Interviewer: How does a binder grip a surface where small hydrophobic patches lie among amides and charged side chains? That is the problem at this site on a bacterial nucleoside 2-deoxyribosyltransferase.

The target sequence: MNAYIASPLGFSEAGRHYYHGILIPALRESSLNIVDPWQLTPQHLIQSAASLPTGPERIERWREVNALIARNNAEAIRQCDILIAILDGTDVDSGTAAEVGYAFALDKKIFGYRGDFRLSADNEGSIVNLQVEYFILASGGTIHRSLAELTQALRTL

The starting minibinder, 88 residues long: GEYEELTEEIVEEIAEKLAEKLGVKIKYEFYPDYNQASLYVSKEDAEKFRKAGFIVFDYPADVPKEFKKEGMTFSVNINPDNADLALN

Backbone model:
């Protein structure tokens, strides 16, 4: 069973430390095959843009590489059985939210994780943005408030 | 994954084992600086890889020209996270 990890944690140094040091190892204790979008696109393609000097050629290369990254992520979601969304932050990350919506439209079961104690929902009736929450719950998943609860739920699959 | 670091020998073993297991031709590139490899397969063989649990991409522009001439128009990214899937 393939699980796509929708997460903003790769954007920051602290996020990458948690992602690689705690989150991914914990998820691998399940029988799931973890699909990590932060390692999905070959790094040499990313470097083909990042290594260019500032200017129009670099901008155009990034445009092409961004389209490849986005296509890779969408294709991986389509090919996975489930999606796991990391919902920490002052708001749900826009890329994560888009991926949740896409997975829901594809009839994927979606699990959420939110360990962030801050309020980020539209109102008291939701944990996170009401649309993101709806897609997770209606898929047959739930939003787990601890990593232990998430990993326990994944073991029943 | 079981592997923290890919080597040329591990990537070659992955490619050989998958080619035998699935009955397919595989070309590959190893990127030691990035701890990654790309496997290249035909369109006809792509579904065999999907059924084996790999994420398969249709990137004709990404595949090296010499491999495209051999009909390799699909790719699979290999990293330490999914190397066990290939070897088991």
């Amino acid at each position: 069973m393939n699980a796509y990890i929708a997460s903003p944690l790769g954007f920051s140094e602290a996020g990458r430390h948690y992602y690689h040091g705690i989150l991914i190892p914990a998820l691998r204790e399940s029988s799931l095959n973890i699909v990590d979008p932060w390692q999905l696109t070959p790094q040499h393609l990313i470097q083909s843009a990042a290594s260019l000097p500032t200017g129009p050629e670099r901008i155009e290369r990034w445009r092409e590489v961004n389209a490849l990254i986005a296509r890779n992520n969408a294709e991986a979601i389509r090919q996975c059985d489930i999606l796991i969304a990391i919902l920490d932050g002052t708001d749900v990350d826009s890329g994560t939210a888009a991926e949740v919506g896409y997975a829901f439209a594809l009839d994927k079961k979606i699990f959420g994780y939110r360990g962030d104690f801050r309020l980020s929902a539209d109102n008291e009736g939701s944990i996170v943005n009401l649309q993101v929450e709806y897609f997770i719950l209606a898929s047959g998943g739930t939003i787990h408030r601890s990593l232990a609860e998430l990993t326990q739920a994944l073991r029943t699959l | 994954g079981e592997y923290e670091e890919l080597t040329e020998e591990i990537v070659e073993e992955i490619a050989e084992k998958l080619a035998e297991k699935l009955g397919v031709k595989i070309k590959y590139e190893f990127y030691p600086d990035y701890n990654q490899a790309s496997l290249y397969v035909s369109k006809e063989d792509a579904e065999k890889f999907r059924k084996a649990g790999f994420i398969v991409f249709d990137y004709p522009a990404d595949v090296p020209k010499e491999f495209k001439k051999e009909g390799m128009t699909f790719s699979v990214n290999i990293n330490p996270d999914n190397a066990d899937l290939a070897l088991n």

Designer: It has to combine close packing with well-placed polar groups. All structures and effects here come from computation, not from experiment.

Interviewer: Is the binder's N77D variant predicted to bind less or more avidly than the starting sequence?

Designer: Less avidly. On the binder's third strand, N77 hydrogen-bonds to the backbone of target Q39 and L40 and rests against P42. The variant has no reliable modelled placement, perhaps because aspartate cannot donate hydrogen bonds as the amide can.

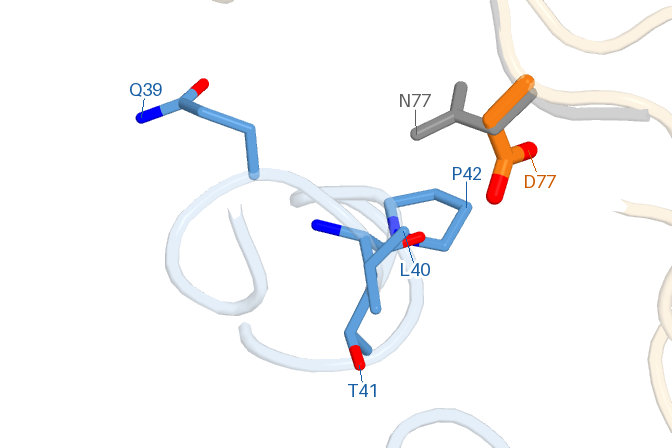
Binder N77D near target Q39, L40 and P42, with the old side chain gray, the new one orange and target residues blue. Throughout, dashed lines are the polar contacts of just the one model drawn; only those that persist from model to model count as bonds in the text.

Interviewer: Do R50T, Y59T and D81R together weaken or strengthen predicted binding?

Designer: They weaken it. Binder R50 and Y59 lie against target Q79 and L68 respectively, and binder D81 forms a salt bridge with target R28. Arginine facing arginine may repel, but the variant's placement is uncertain and no substitution is isolated.

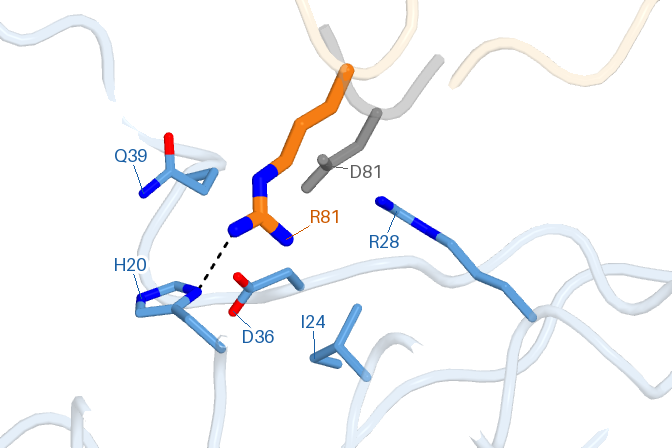
Binder D81R near target R28 and D36.

Interviewer: Good or bad for predicted binding: K21R with Y59H?

Designer: Good, so this becomes the parent sequence. Binder position 21, in the first helix, makes no lasting target contact either way. Loop residue 59 trades packing on target L68 for hydrogen bonds to R71 and N72 and packing on R71, while binder D58 loses its backbone bond to that arginine. Histidine is the likelier contributor, though that is an inference.

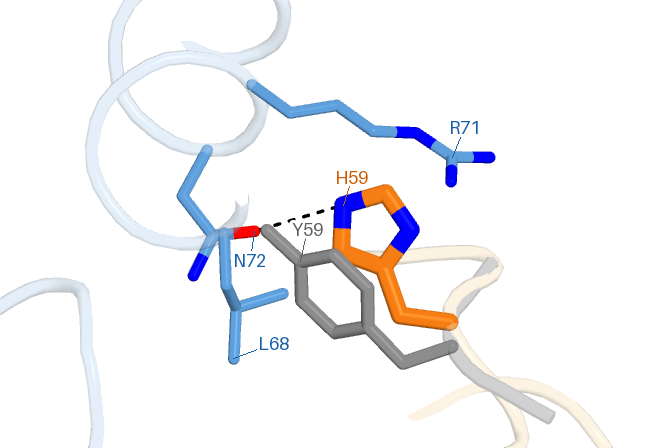
Binder Y59H near target L68, R71 and N72.

Interviewer: Is S38W expected to bind less or more avidly than this parent?

Designer: Less avidly. Serine on the binder's second strand only grazes target P42, whereas tryptophan covers L40, T41 and P42. Other contacts shift too: binder Y31 and Y34 leave target H44, and Y34 also leaves target Q47. The added bulk may displace useful packing.

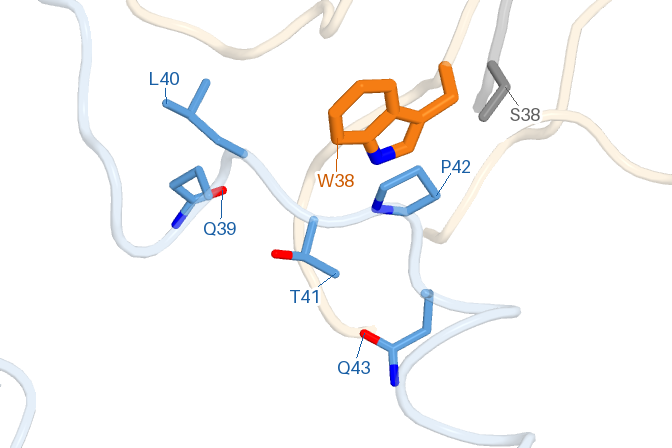
Binder S38W near target L40, T41 and P42.

Interviewer: Does Y34E with D62L weaken or strengthen modelled binding?

Designer: It weakens it. In the parent's loops, Y34 lies across target Q43, H44 and Q47, while D62 hydrogen-bonds to target H44 and touches L45. No dependable complex emerges for the variant, and this pair alone cannot tell us which change matters.

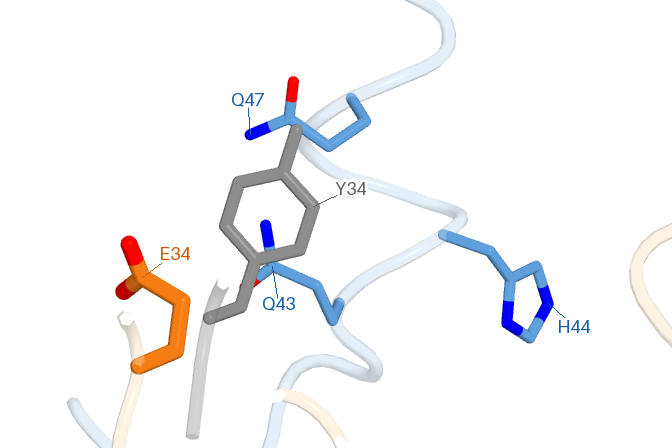
Binder Y34E near target Q43, H44 and Q47.

Interviewer: Good or bad in the predictions: Y31W, Q36K and D81E?

Designer: Neither, so the parent stays. Binder W31 extends from target H44 to Q43 and Q47. Binder K36 bonds to target Q43 and the T41 backbone, in place of the Q43 backbone. Binder E81 gives up the salt bridge with target R28 and meets I24 and I34. Gains and losses may cancel.

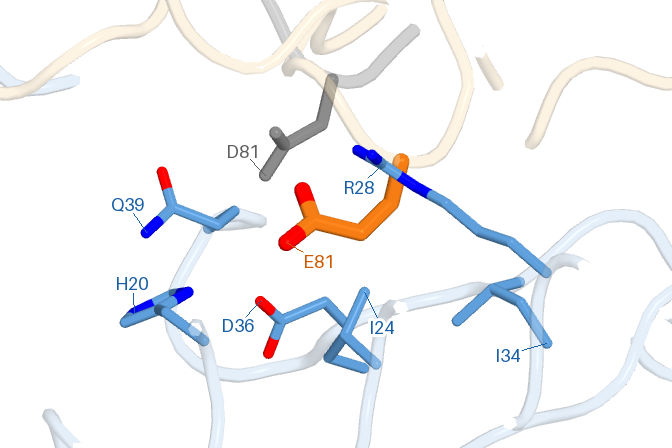
Binder D81E near target I24, R28 and I34.

Interviewer: Should Y31T with R50A bind less or more avidly?

Designer: Less avidly, by prediction. Binder Y31, on the first strand, contacts target H44, and binder R50, in the second helix, contacts target Q79. Shorter side chains plausibly forfeit that packing, although there is no trustworthy structure to show it.

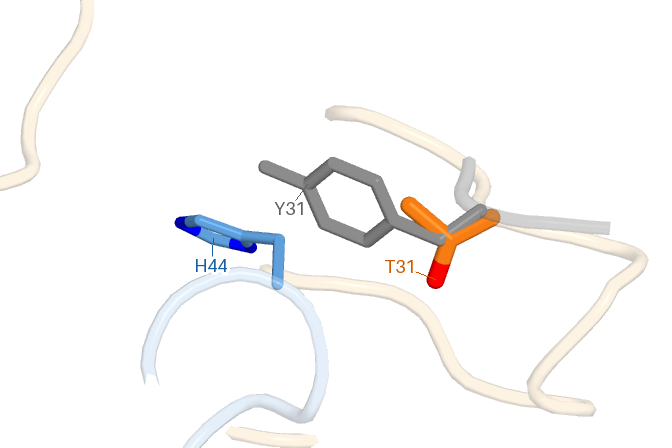
Binder Y31T near target H44.

Interviewer: Does D62I weaken or strengthen computed binding?

Designer: Neither; it's about steady, and isn't kept. Isoleucine loses the hydrogen bond to target H44, retains L45 and adds L68, and binder D58 regains its backbone bond to target R71. The exchange appears roughly even.

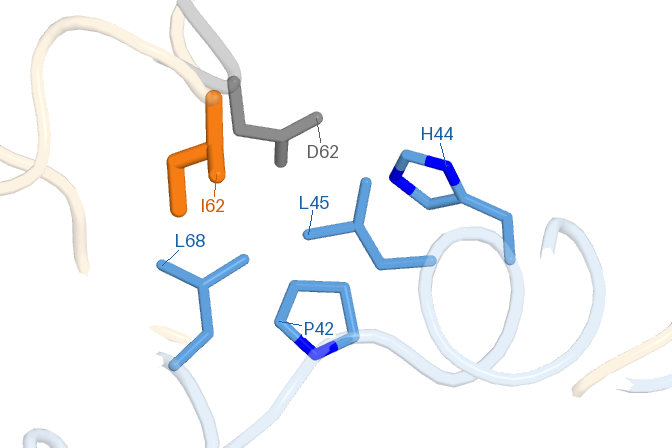
Binder D62I near target H44, L45 and L68.

Interviewer: Good or bad for predicted binding: Y34N, G53A and I55R?

Designer: Very bad. Binder loop residue I55 sits against target V35, A76 and Q79, a largely nonpolar patch that probably suits arginine poorly. But the binder also loses the Y34 ring and gains a methyl at G53, close to target N2 and N33. With no credible placement, the causes remain entangled.

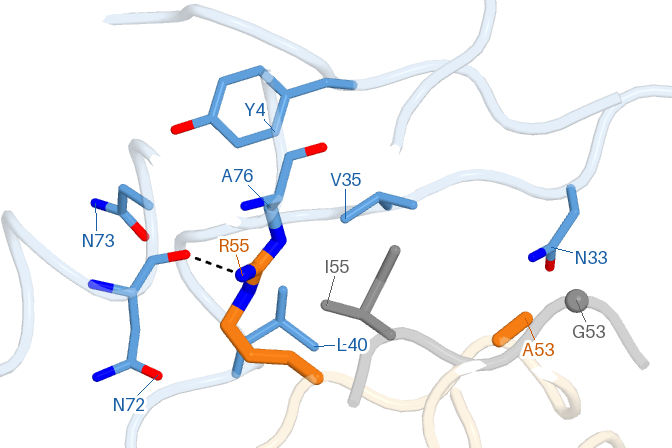
Binder I55R and G53A near target N33, V35 and A76.

Interviewer: Is Q36M with D81E predicted to bind less or more avidly?

Designer: Less avidly. Methionine cannot reproduce the hydrogen bond from Q36, on the binder's second strand, to the target's Q43 backbone, and the longer acid may disturb pairing with target R28. Both ideas are tentative, since the variant's binding arrangement is unresolved.

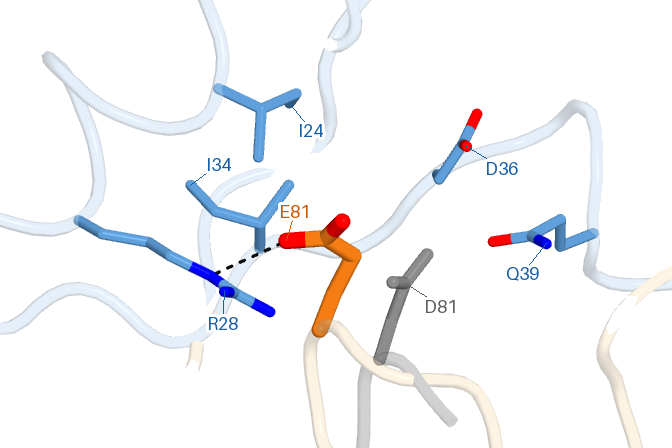
Binder D81E near target R28, D36 and Q39.

Interviewer: Do F49I, F57L and D81Q weaken or strengthen modelled binding?

Designer: They strengthen it, and all enter the parent sequence. Binder position 49 has no persistent target contact. In the following loop, L57 keeps target N72 and exchanges L40 for E75, while binder I55 picks up L40. Binder Q81 loses the salt bridge but still lies against target R28, and no longer puts a negative charge beside target D36. That relief may help, though its share is unknown.

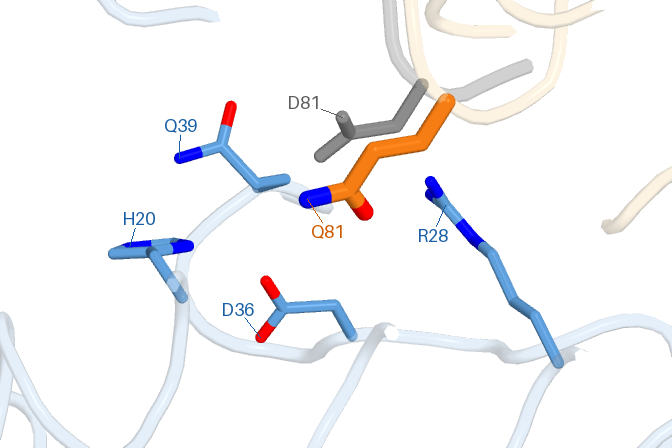
Binder D81Q near target R28 and D36.

Interviewer: Good or bad for computed binding: Y31I?

Designer: Bad. Isoleucine scarcely reaches target H44, which tyrosine leans on. Binder Y34 also loses target H44 and Q47, and binder Q36 loses its bond to the target backbone. A new hydrogen bond from binder N79 to target Q39 apparently cannot compensate. The ring may support this whole cluster.

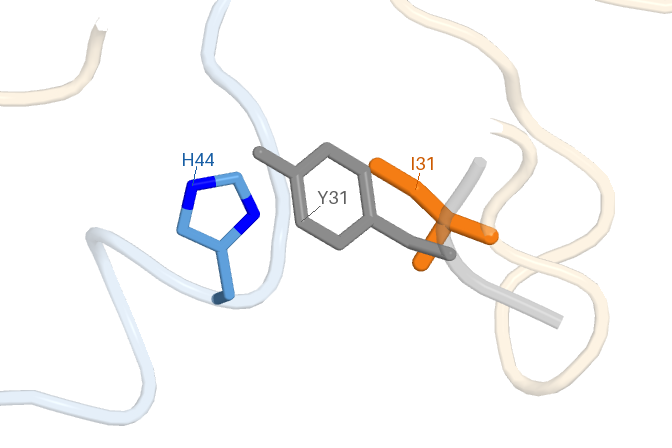
Binder Y31I near target H44.

Interviewer: Is the variant with I55L, D58W and L85Y expected to bind less or more avidly?

Designer: Far less avidly. Binder I55 now nestles among target V35, L40, A76 and Q79, whereas binder D58 and L85 only brush target R71 and N33 respectively. Either the reshaped side chain or the large rings could spoil the fit; no reliable pose settles it.

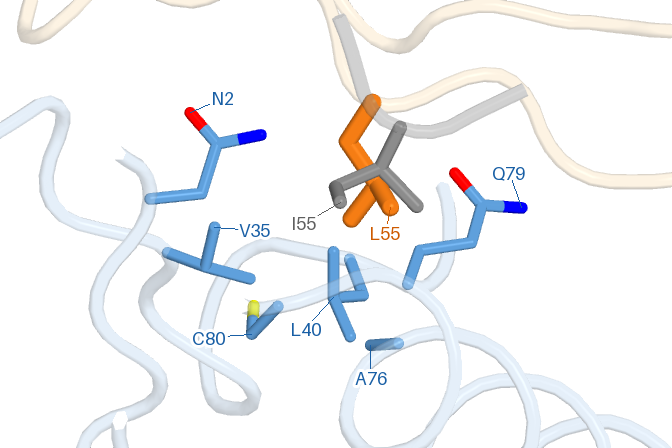
Binder I55L near target V35, L40, A76 and Q79.

Interviewer: Does Y34S weaken or strengthen predicted binding?

Designer: It weakens it. Serine keeps target Q43 but loses H44 and Q47, and binder N77 slips off target P42. As a lone substitution, this suggests that tyrosine's broad face is valuable, even against polar residues.

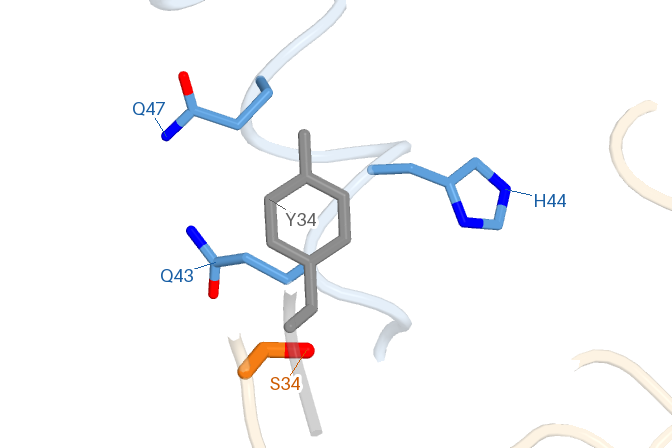
Binder Y34S near target Q43, H44 and Q47.

Interviewer: Good or bad for modelled binding: L85H?

Designer: Neither, so leucine stays. Both side chains, in the binder's fourth helix, merely skim target N33, which probably leaves little to gain or lose.

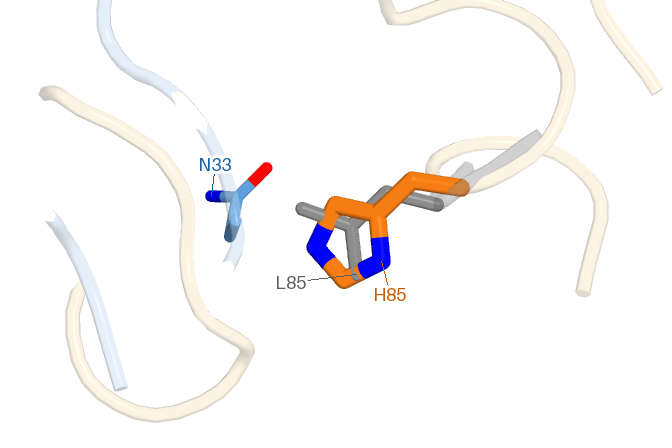
Binder L85H near target N33.

Interviewer: Is D62L alone predicted to bind less or more avidly than the parent sequence?

Designer: Far more avidly, and it is kept. Aspartate touches target L45 in this parent; leucine instead settles against target P42 and L68, both nonpolar. Isoleucine made little difference in an earlier parent, so shape or context probably matters beyond hydrophobicity. The earlier setback with Y34E and D62L may therefore reflect the missing tyrosine.

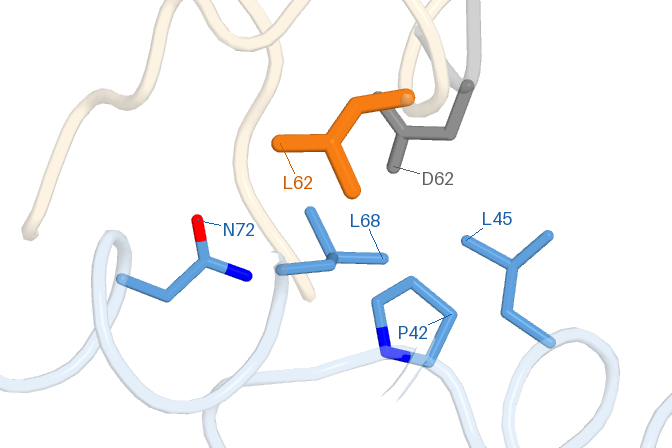
Binder D62L near target P42, L45 and L68.

Interviewer: Which design comes out best overall?

Designer: The one carrying K21R, F49I, F57L, Y59H, D62L and D81Q. It is predicted to bind far better than the start, with a confidently modelled interface.

Its sequence: GEYEELTEEIVEEIAEKLAERLGVKIKYEFYPDYNQASLYVSKEDAEKIRKAGFIVLDHPALVPKEFKKEGMTFSVNINPQNADLALN

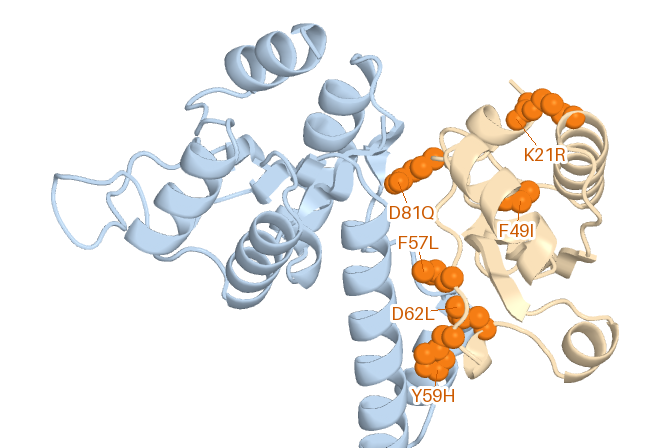
The whole final complex, with the target pale blue, the binder pale orange and side chains that differ from the start as orange spheres.

Interviewer: What does this target want from a binder?

Designer: The predictions favor leucine at binder position 62, against target P42 and L68, and aromatic rings at binder positions 31 and 34, around target H44. They also favor asparagine at binder position 77, bonding to the target backbone.

Evidence from combined substitutions is less direct. It supports binder I55 on the patch around target V35, a hydrogen-bond donor at binder position 36, binder L57 beside target N72, and binder H59 beside target R71. It also supports neutral Q81 on the binder, which in the final model hydrogen-bonds to target D36.

On the binder, the predictions discourage an acid at 77, tryptophan at 38 and smaller replacements for the rings at 31 and 34, and more tentatively arginine at 55 or 81. They favor new packing that leaves the existing contacts around target H44 intact.